# Mutational analysis of a nanobody designed against a Polarella glacialis galectin

The target was a galectin from Polarella glacialis, possibly a single domain of the full protein.

Target sequence: MKSGRVYRWALVIEQVNRERPEIQFGIQGTNFEHPWRLVTTTRCSRSRDADERWTRRPGGDRQIQEHDVVHLELDFRESQGELRMAINTEPFEIVFREIPTARPVMPTVMLGGHGSRVRVQATSRFSNDP

Starting nanobody (VHH), numbered sequentially rather than by an antibody scheme: QVQLVESGGALVQPGGSLRLSCAASGFTSDNLIFRWYRQAPGKEREWVAGMDVLYDLTSYEDSVKGRFTISRDDARNTVYLQMNSLKPEDTAVYYCNVTGEEEYWGQGTQVTVSS

Co-folded model of the target and the binder:
């Protein structure tokens, strides 16, 4: 993903493993050190500056469940990036601020166990692109 | 050009019903999420209901569940909010919002619930 653009994709939560229901997703840099991750079954925000500390996601304790559609929007139009998330039709909320725009990032999905299934659907868009 | 025009706001008595309309024009995609928000005097704007056109999903804020219904007329690209069992606390300016490639807002329509 490149600076100056807005990217949008969706995760369709098709199946969740009952013994290990947590699914991690978000974005990461091309190096290993700066993940921006969310978790479906817990409060979901972790930044490098808050190492090993999970924070409550804005909007309270809404858990992402099987058959939910999670909309993610990465906004790189300003000097620092924002990652926003919306569950189904609920409003987008900023889940990460101050994402560096100087390095490429990529979407991530990590499954907690066998039997979980997530479909990633890219819906690329550019707000200021003619 | 994209336009959203709300209509249908009125003064109604408690327990009454009202249907708001949001006429949407200028959109070229079905990858749209329609939302209704409301803002009461002196309060922050709050989300009320939403409809994801592509995935055919609807959802509602807890205080309006069972009383409000969001729906869409595919032929006219118009979204409705049917509001039943209205209470004085539902008094607000109601806004239509669409997230597509960009985010768009309507001008608002006033709903007043008072005896």

All structures and binding effects described here were inferred by computation, and none was measured.

## 1. T58P

Thr58, in CDR2 of the binder, only grazed Thr89 in a target loop. The predicted binding of the T58P mutant was on par with that of the current lead, at this stage the starting design, and the mutation was not kept.

Pro58 made no consistent contact with the target. Nearby, binder Trp47 gained packing against Thr89, and Trp47 and Ser59 gained hydrogen bonds to its backbone. The threonine side chain was probably dispensable, although the added contacts brought no net benefit.

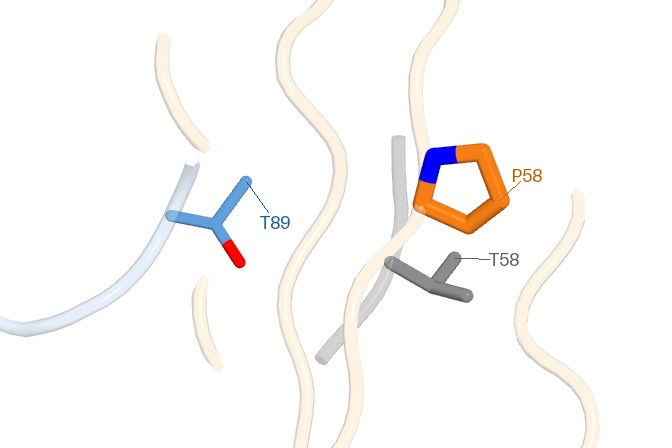
T58P beside target Thr89, with the old side chain in gray, the new one in orange and target residues in blue. In every panel, a dashed line is a polar contact in that particular model; the description keeps to bonds found in a majority of the models.

## 2. D52R+Y55V

In CDR2, Asp52 formed a hydrogen bond with target His71, while Tyr55 lay against Val12, Val69 and His71 and hydrogen-bonded to Gln121. D52R+Y55V was predicted to destabilize the complex severely and was discarded.

The mutant could not be placed reliably on the target. Arginine replaced a short hydrogen-bond acceptor with a long, positively charged donor, and valine offered much less surface than an aromatic ring to cover the target's strands. Either change could have been responsible.

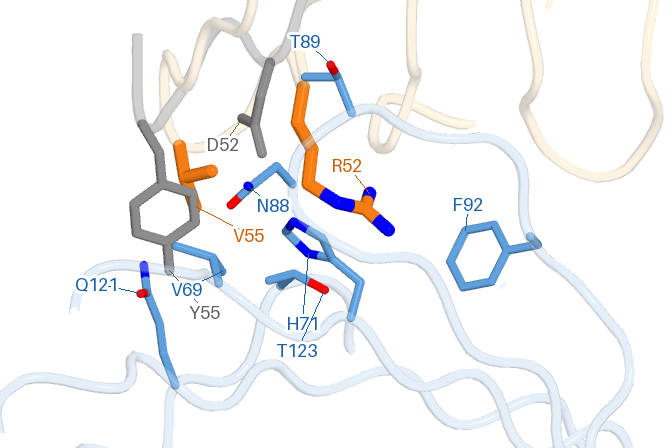
D52R+Y55V with target Val69, His71, Asn88, Thr89, Phe92, Gln121 and Thr123.

## 3. G100D

Gly100, in CDR3, hydrogen-bonded through its backbone to target Arg8. Set against the current lead, G100D underperformed in the prediction and was dropped.

No dependable binding pose emerged, so the contacts offered no explanation. An aspartate near an arginine might seem attractive, but the existing bond needed no side chain. Adding negative charge directly before binder Glu101, Glu102 and Glu103 may have disturbed the loop.

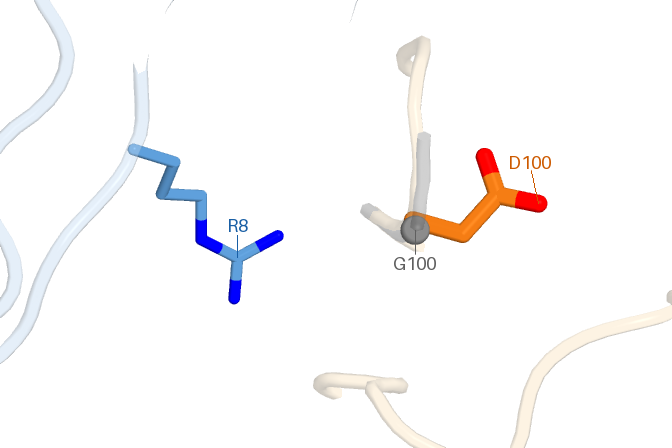
G100D next to target Arg8.

## 4. D52L

This mutant changed only Asp52, the hydrogen-bonding partner of target His71. According to the prediction, D52L made the binder worse at holding the target, and it was not retained.

The position of the mutant on the target was uncertain. Leucine branches at the same point as aspartate, but its side chain cannot form hydrogen bonds. The result suggested that His71 needed a polar partner here and that hydrophobic bulk was no substitute.

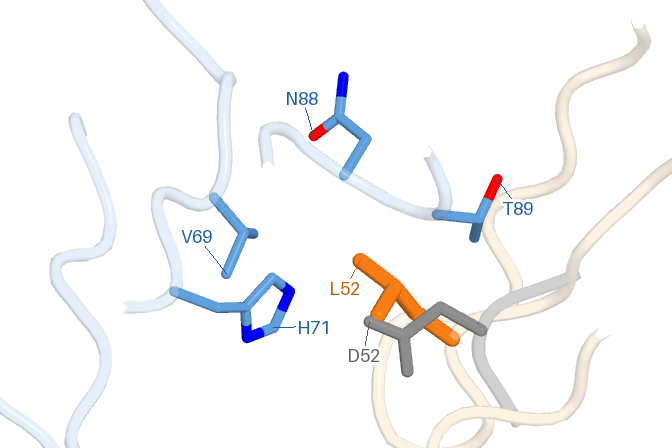
D52L with target Val69, His71, Asn88 and Thr89.

## 5. M51Q+D52H

Met51 in CDR2 had only marginal contact with target Thr89, and its neighbor Asp52 was bonded to His71. The M51Q+D52H mutant was expected to bind far less tightly than the current lead and was set aside.

The modelling again yielded no trustworthy arrangement. Histidine can form hydrogen bonds, but it is larger than aspartate and lacks its negative charge. All three mutants that replaced Asp52 had fared worse, consistent with a need for a small carboxylate, although M51Q may have added to this loss.

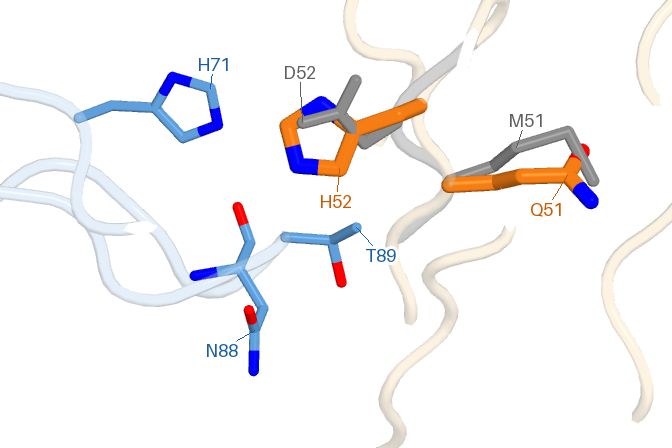
M51Q+D52H laid onto the earlier design's pose, with target His71, Asn88 and Thr89.

## 6. T99S

Thr99, in CDR3, brushed target Arg8 and Phe92. When T99S was assessed, the modelled binder performed much like the current lead, which stayed in place.

Ser99 made the same faint contacts. Serine keeps the hydroxyl of threonine and lacks only its methyl group, which apparently contributed little. Both side chains were probably too short to engage the target properly.

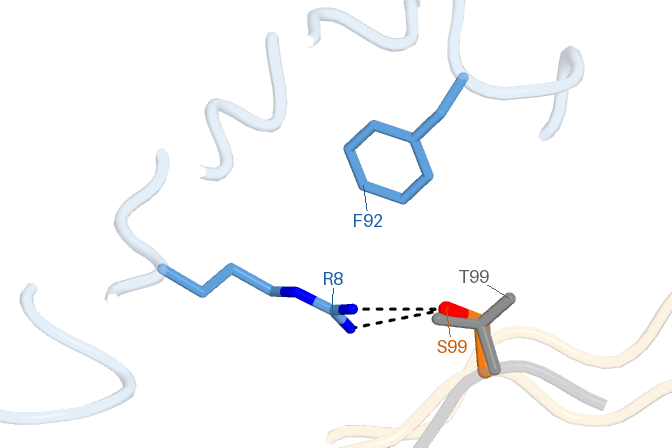
T99S with target Arg8 and Phe92.

## 7. N31Y+S59I

Asn31 in CDR1 lightly touched target Arg8 and Thr123, and Ser59 in CDR2 hydrogen-bonded to Thr89 through both backbone and side chain. The computed binding of N31Y+S59I was far weaker than that of the current lead, and neither mutation was kept.

No well-defined complex was obtained. Isoleucine removed the hydroxyl that had bonded to Thr89, and tyrosine introduced a large ring where a small amide had been. Lost hydrogen bonding and crowding were both plausible, but the mutations could not be judged separately.

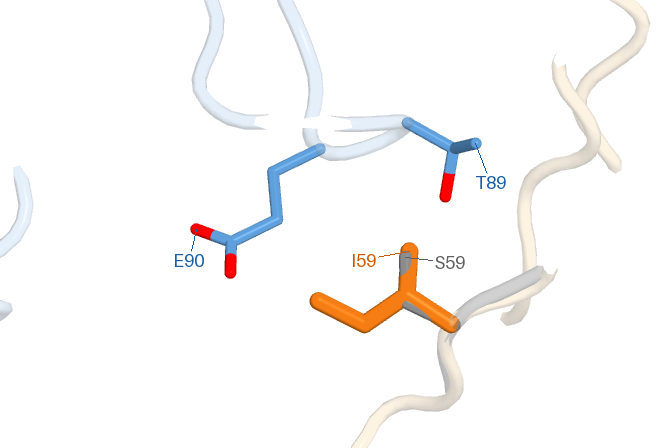
S59I from the double mutant, laid onto the earlier design's pose, with target Thr89 and Glu90.

## 8. T99Q

This mutation returned to Thr99, which sat at the limit of contact with target Arg8 and Phe92. T99Q was predicted to stabilize the complex, and the mutant became the current lead.

Gln99 packed against Phe92, and framework residue Trp47 gained contact with target Thr89. Glutamine reaches farther than threonine or serine, and its methylene groups and flat amide can rest against an aromatic ring. Length was therefore the likely advantage, which would also explain why serine had changed nothing.

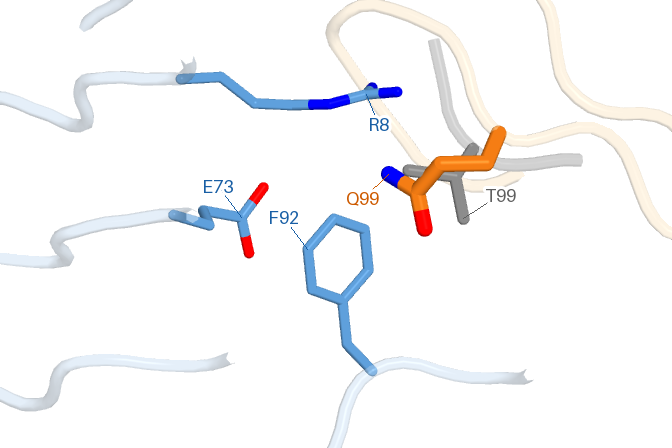
T99Q with target Arg8, Glu73 and Phe92.

## 9. F34V

Phe34 in CDR1 had no persistent contact with the target, but it lay between the interface residues Ile33 and Arg35. F34V fell short of the current lead in predicted binding, so phenylalanine was retained.

Val34 did not engage the target either, yet contacts disappeared elsewhere. Binder Asn31 lost a hydrogen bond to the backbone of Thr123, Trp47 lost its packing on Thr89, and Leu57 lost its packing on Asn88. Position 34 usually points into the core of a nanobody, so the smaller side chain may have weakened the support beneath the binding surface.

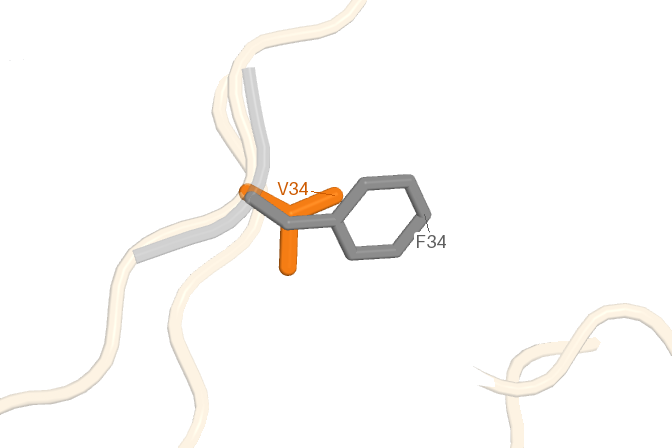
F34V, with no target residue close enough to be drawn.

## 10. E101F

Glu101, in CDR3, rested against target Phe126. In the prediction, E101F left the binder no better or worse at holding the target, and it was not adopted.

Phe101 only skimmed Arg8, Phe126 and Asn128, so the two aromatic rings did not pack closely. The hydrogen bonds from binder Asn31 to the Thr123 backbone and from Tyr55 to Gln121 were also lost. The contacts did not explain why these losses carried no apparent cost.

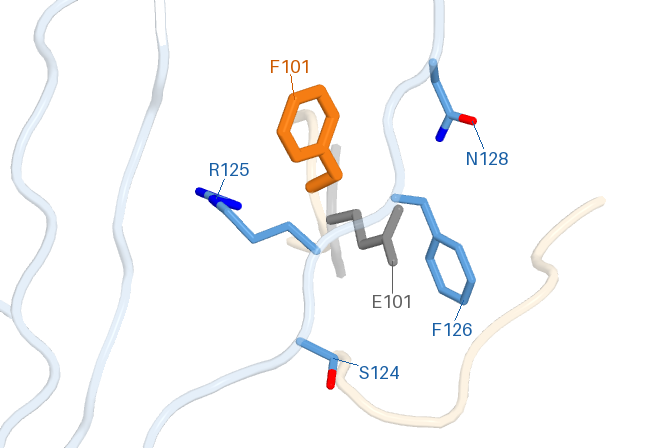
E101F with target Ser124, Arg125, Phe126 and Asn128.

## 11. G50L+S59Y

In the current lead, Gly50 of CDR2 made slight contact with target Thr89, and Ser59 hydrogen-bonded to the same residue. G50L+S59Y was expected to bind less tightly than the current lead and was not carried forward.

The binder adopted a different pose, with Leu50 against target Val69 and Tyr59 against Val12. The larger side chains probably could not be accommodated beside Thr89, and the new hydrophobic contacts did not make up for the move. Both mutants with a bulky residue at position 59 had lost ground, but each carried a second mutation.

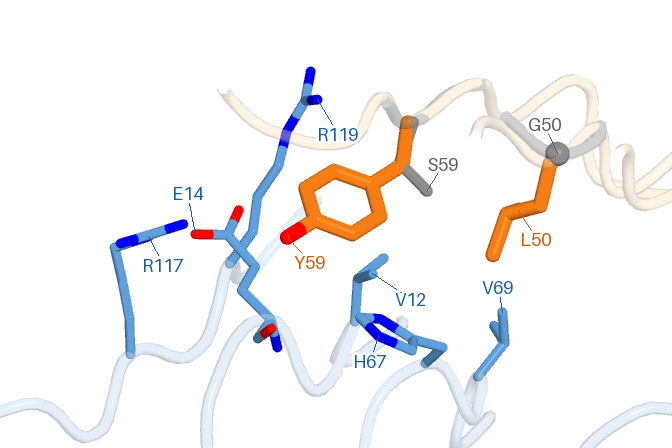
G50L+S59Y, with the old binder laid onto the new pose, near target Val12, Glu14, His67, Val69, Arg117 and Arg119.

## 12. G100S

Gly100 still formed its backbone hydrogen bond with target Arg8. On assessment, the G100S mutant outperformed the current lead in modelled binding and replaced it, with T99Q retained.

Ser100 kept the same bond and added no new contact, so the reason was not evident at the interface. Serine restricts the backbone more than glycine and may have steadied CDR3 without the charge that aspartate had introduced.

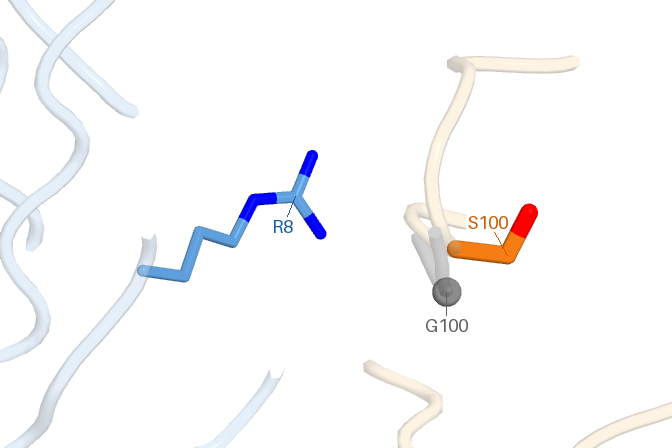
G100S next to target Arg8.

## 13. L57D

Leu57, in CDR2, was packed against target Val69 and Asn88. The predicted binding of L57D was far weaker than that of the current lead, and leucine was kept.

The mutant had no reliable docking position. Aspartate would have put a charge against the hydrocarbon side chain of Val69, which cannot compensate for the water a carboxylate sheds on burial. This part of the interface appeared to require a nonpolar residue.

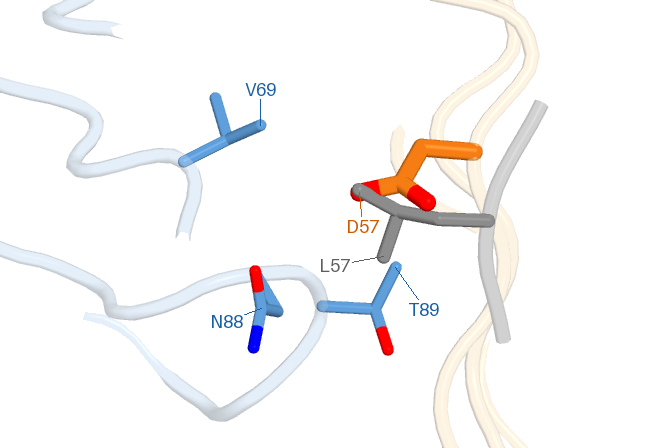
L57D with target Val69, Asn88 and Thr89.

## 14. D30N+Y55F

Asp30 in CDR1 made no lasting contact with the target. Tyr55 in CDR2 covered target Ala10, Val12, Val69, His71 and Gln121 and hydrogen-bonded to Gln121. D30N+Y55F was computed to stabilize the complex, and both mutations joined T99Q and G100S in the current lead.

Phe55 gave up the hydrogen bond but kept the packing and extended it to Thr123, while Asn30 remained out of steady contact. The ring thus seemed to matter more than the hydroxyl on this partly hydrophobic patch, consistent with the poor result of the Y55V-containing mutant. The removal of a charge by D30N may also have helped, so neither mutation could be credited alone.

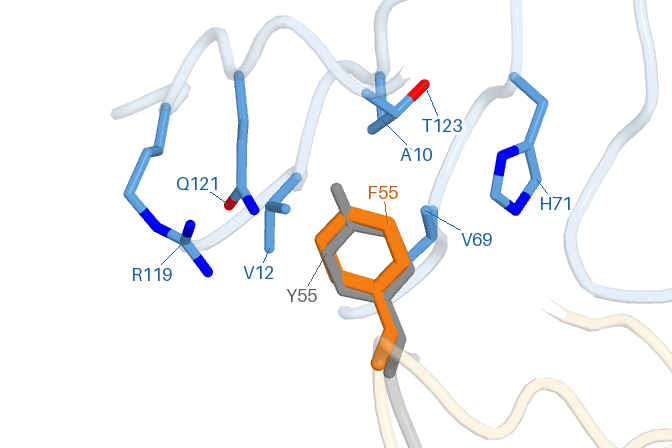
Y55F with target Ala10, Val12, Val69, His71, Arg119, Gln121 and Thr123.

## 15. L57V+S100H

Leu57 lay against target Val69 and Asn88, and the backbone of Ser100 was bonded to Arg8. L57V+S100H roughly matched the current lead in the prediction and did not replace it.

Val57 retained contact with Asn88 but no longer reached Val69, and His100 preserved the backbone bond to Arg8. Unless the two effects cancelled, position 57 tolerated a smaller nonpolar residue far better than a charged one. Position 100 likewise had room for a ring, suggesting that the earlier problem with aspartate was not its size.

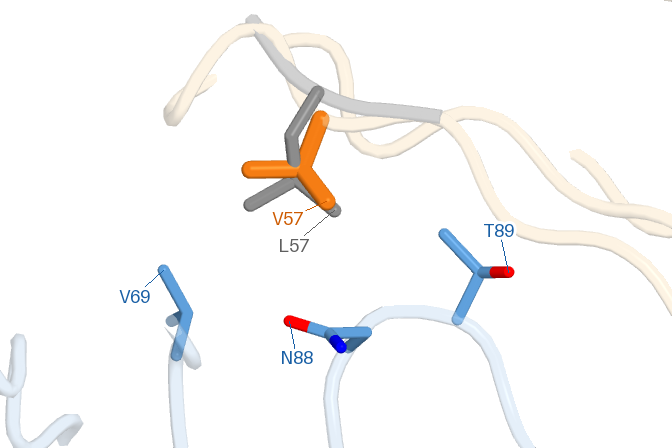
L57V with target Val69, Asn88 and Thr89.

## Final design

The best design carried D30N+Y55F+T99Q+G100S. It was predicted to bind far better than the starting nanobody, and its interface was modelled with confidence.

Final sequence: QVQLVESGGALVQPGGSLRLSCAASGFTSNNLIFRWYRQAPGKEREWVAGMDVLFDLTSYEDSVKGRFTISRDDARNTVYLQMNSLKPEDTAVYYCNVQSEEEYWGQGTQVTVSS

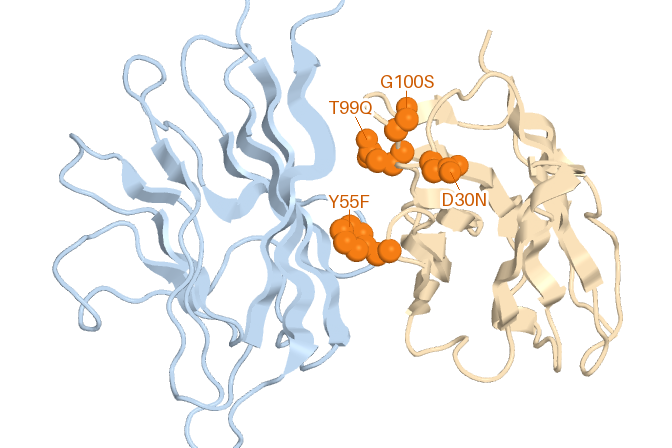
The final complex, with the target in pale blue, the binder in pale orange and side chains that differ from the start as orange spheres.

## What the predictions favored

On the target's strands, the predictions favored an aromatic ring at binder position 55, with phenylalanine covering Ala10, Val12, Val69, His71, Gln121 and Thr123 in the best design. They also favored aspartate at 52 to bond with His71, and a nonpolar residue at 57 beside Val69 and Asn88.

The target loop from Asn88 to Phe92 was held by hydrogen bonds from binder Arg35, Trp47, Gly50 and Ser59, largely to its backbone, and by packing from Ile33, Tyr37 and Trp47. Small residues appeared to suit positions 50 and 59, whereas position 99 benefited from the reach of glutamine toward Phe92. Target Arg8 was bound by the backbone of residues 100 and 101, with serine preferred to glycine at 100.

The predictions argued against replacing Asp52, placing aspartate at 57 or 100, adding bulk beside Thr89, or shrinking Phe34, which seemed to support the interface without touching the target.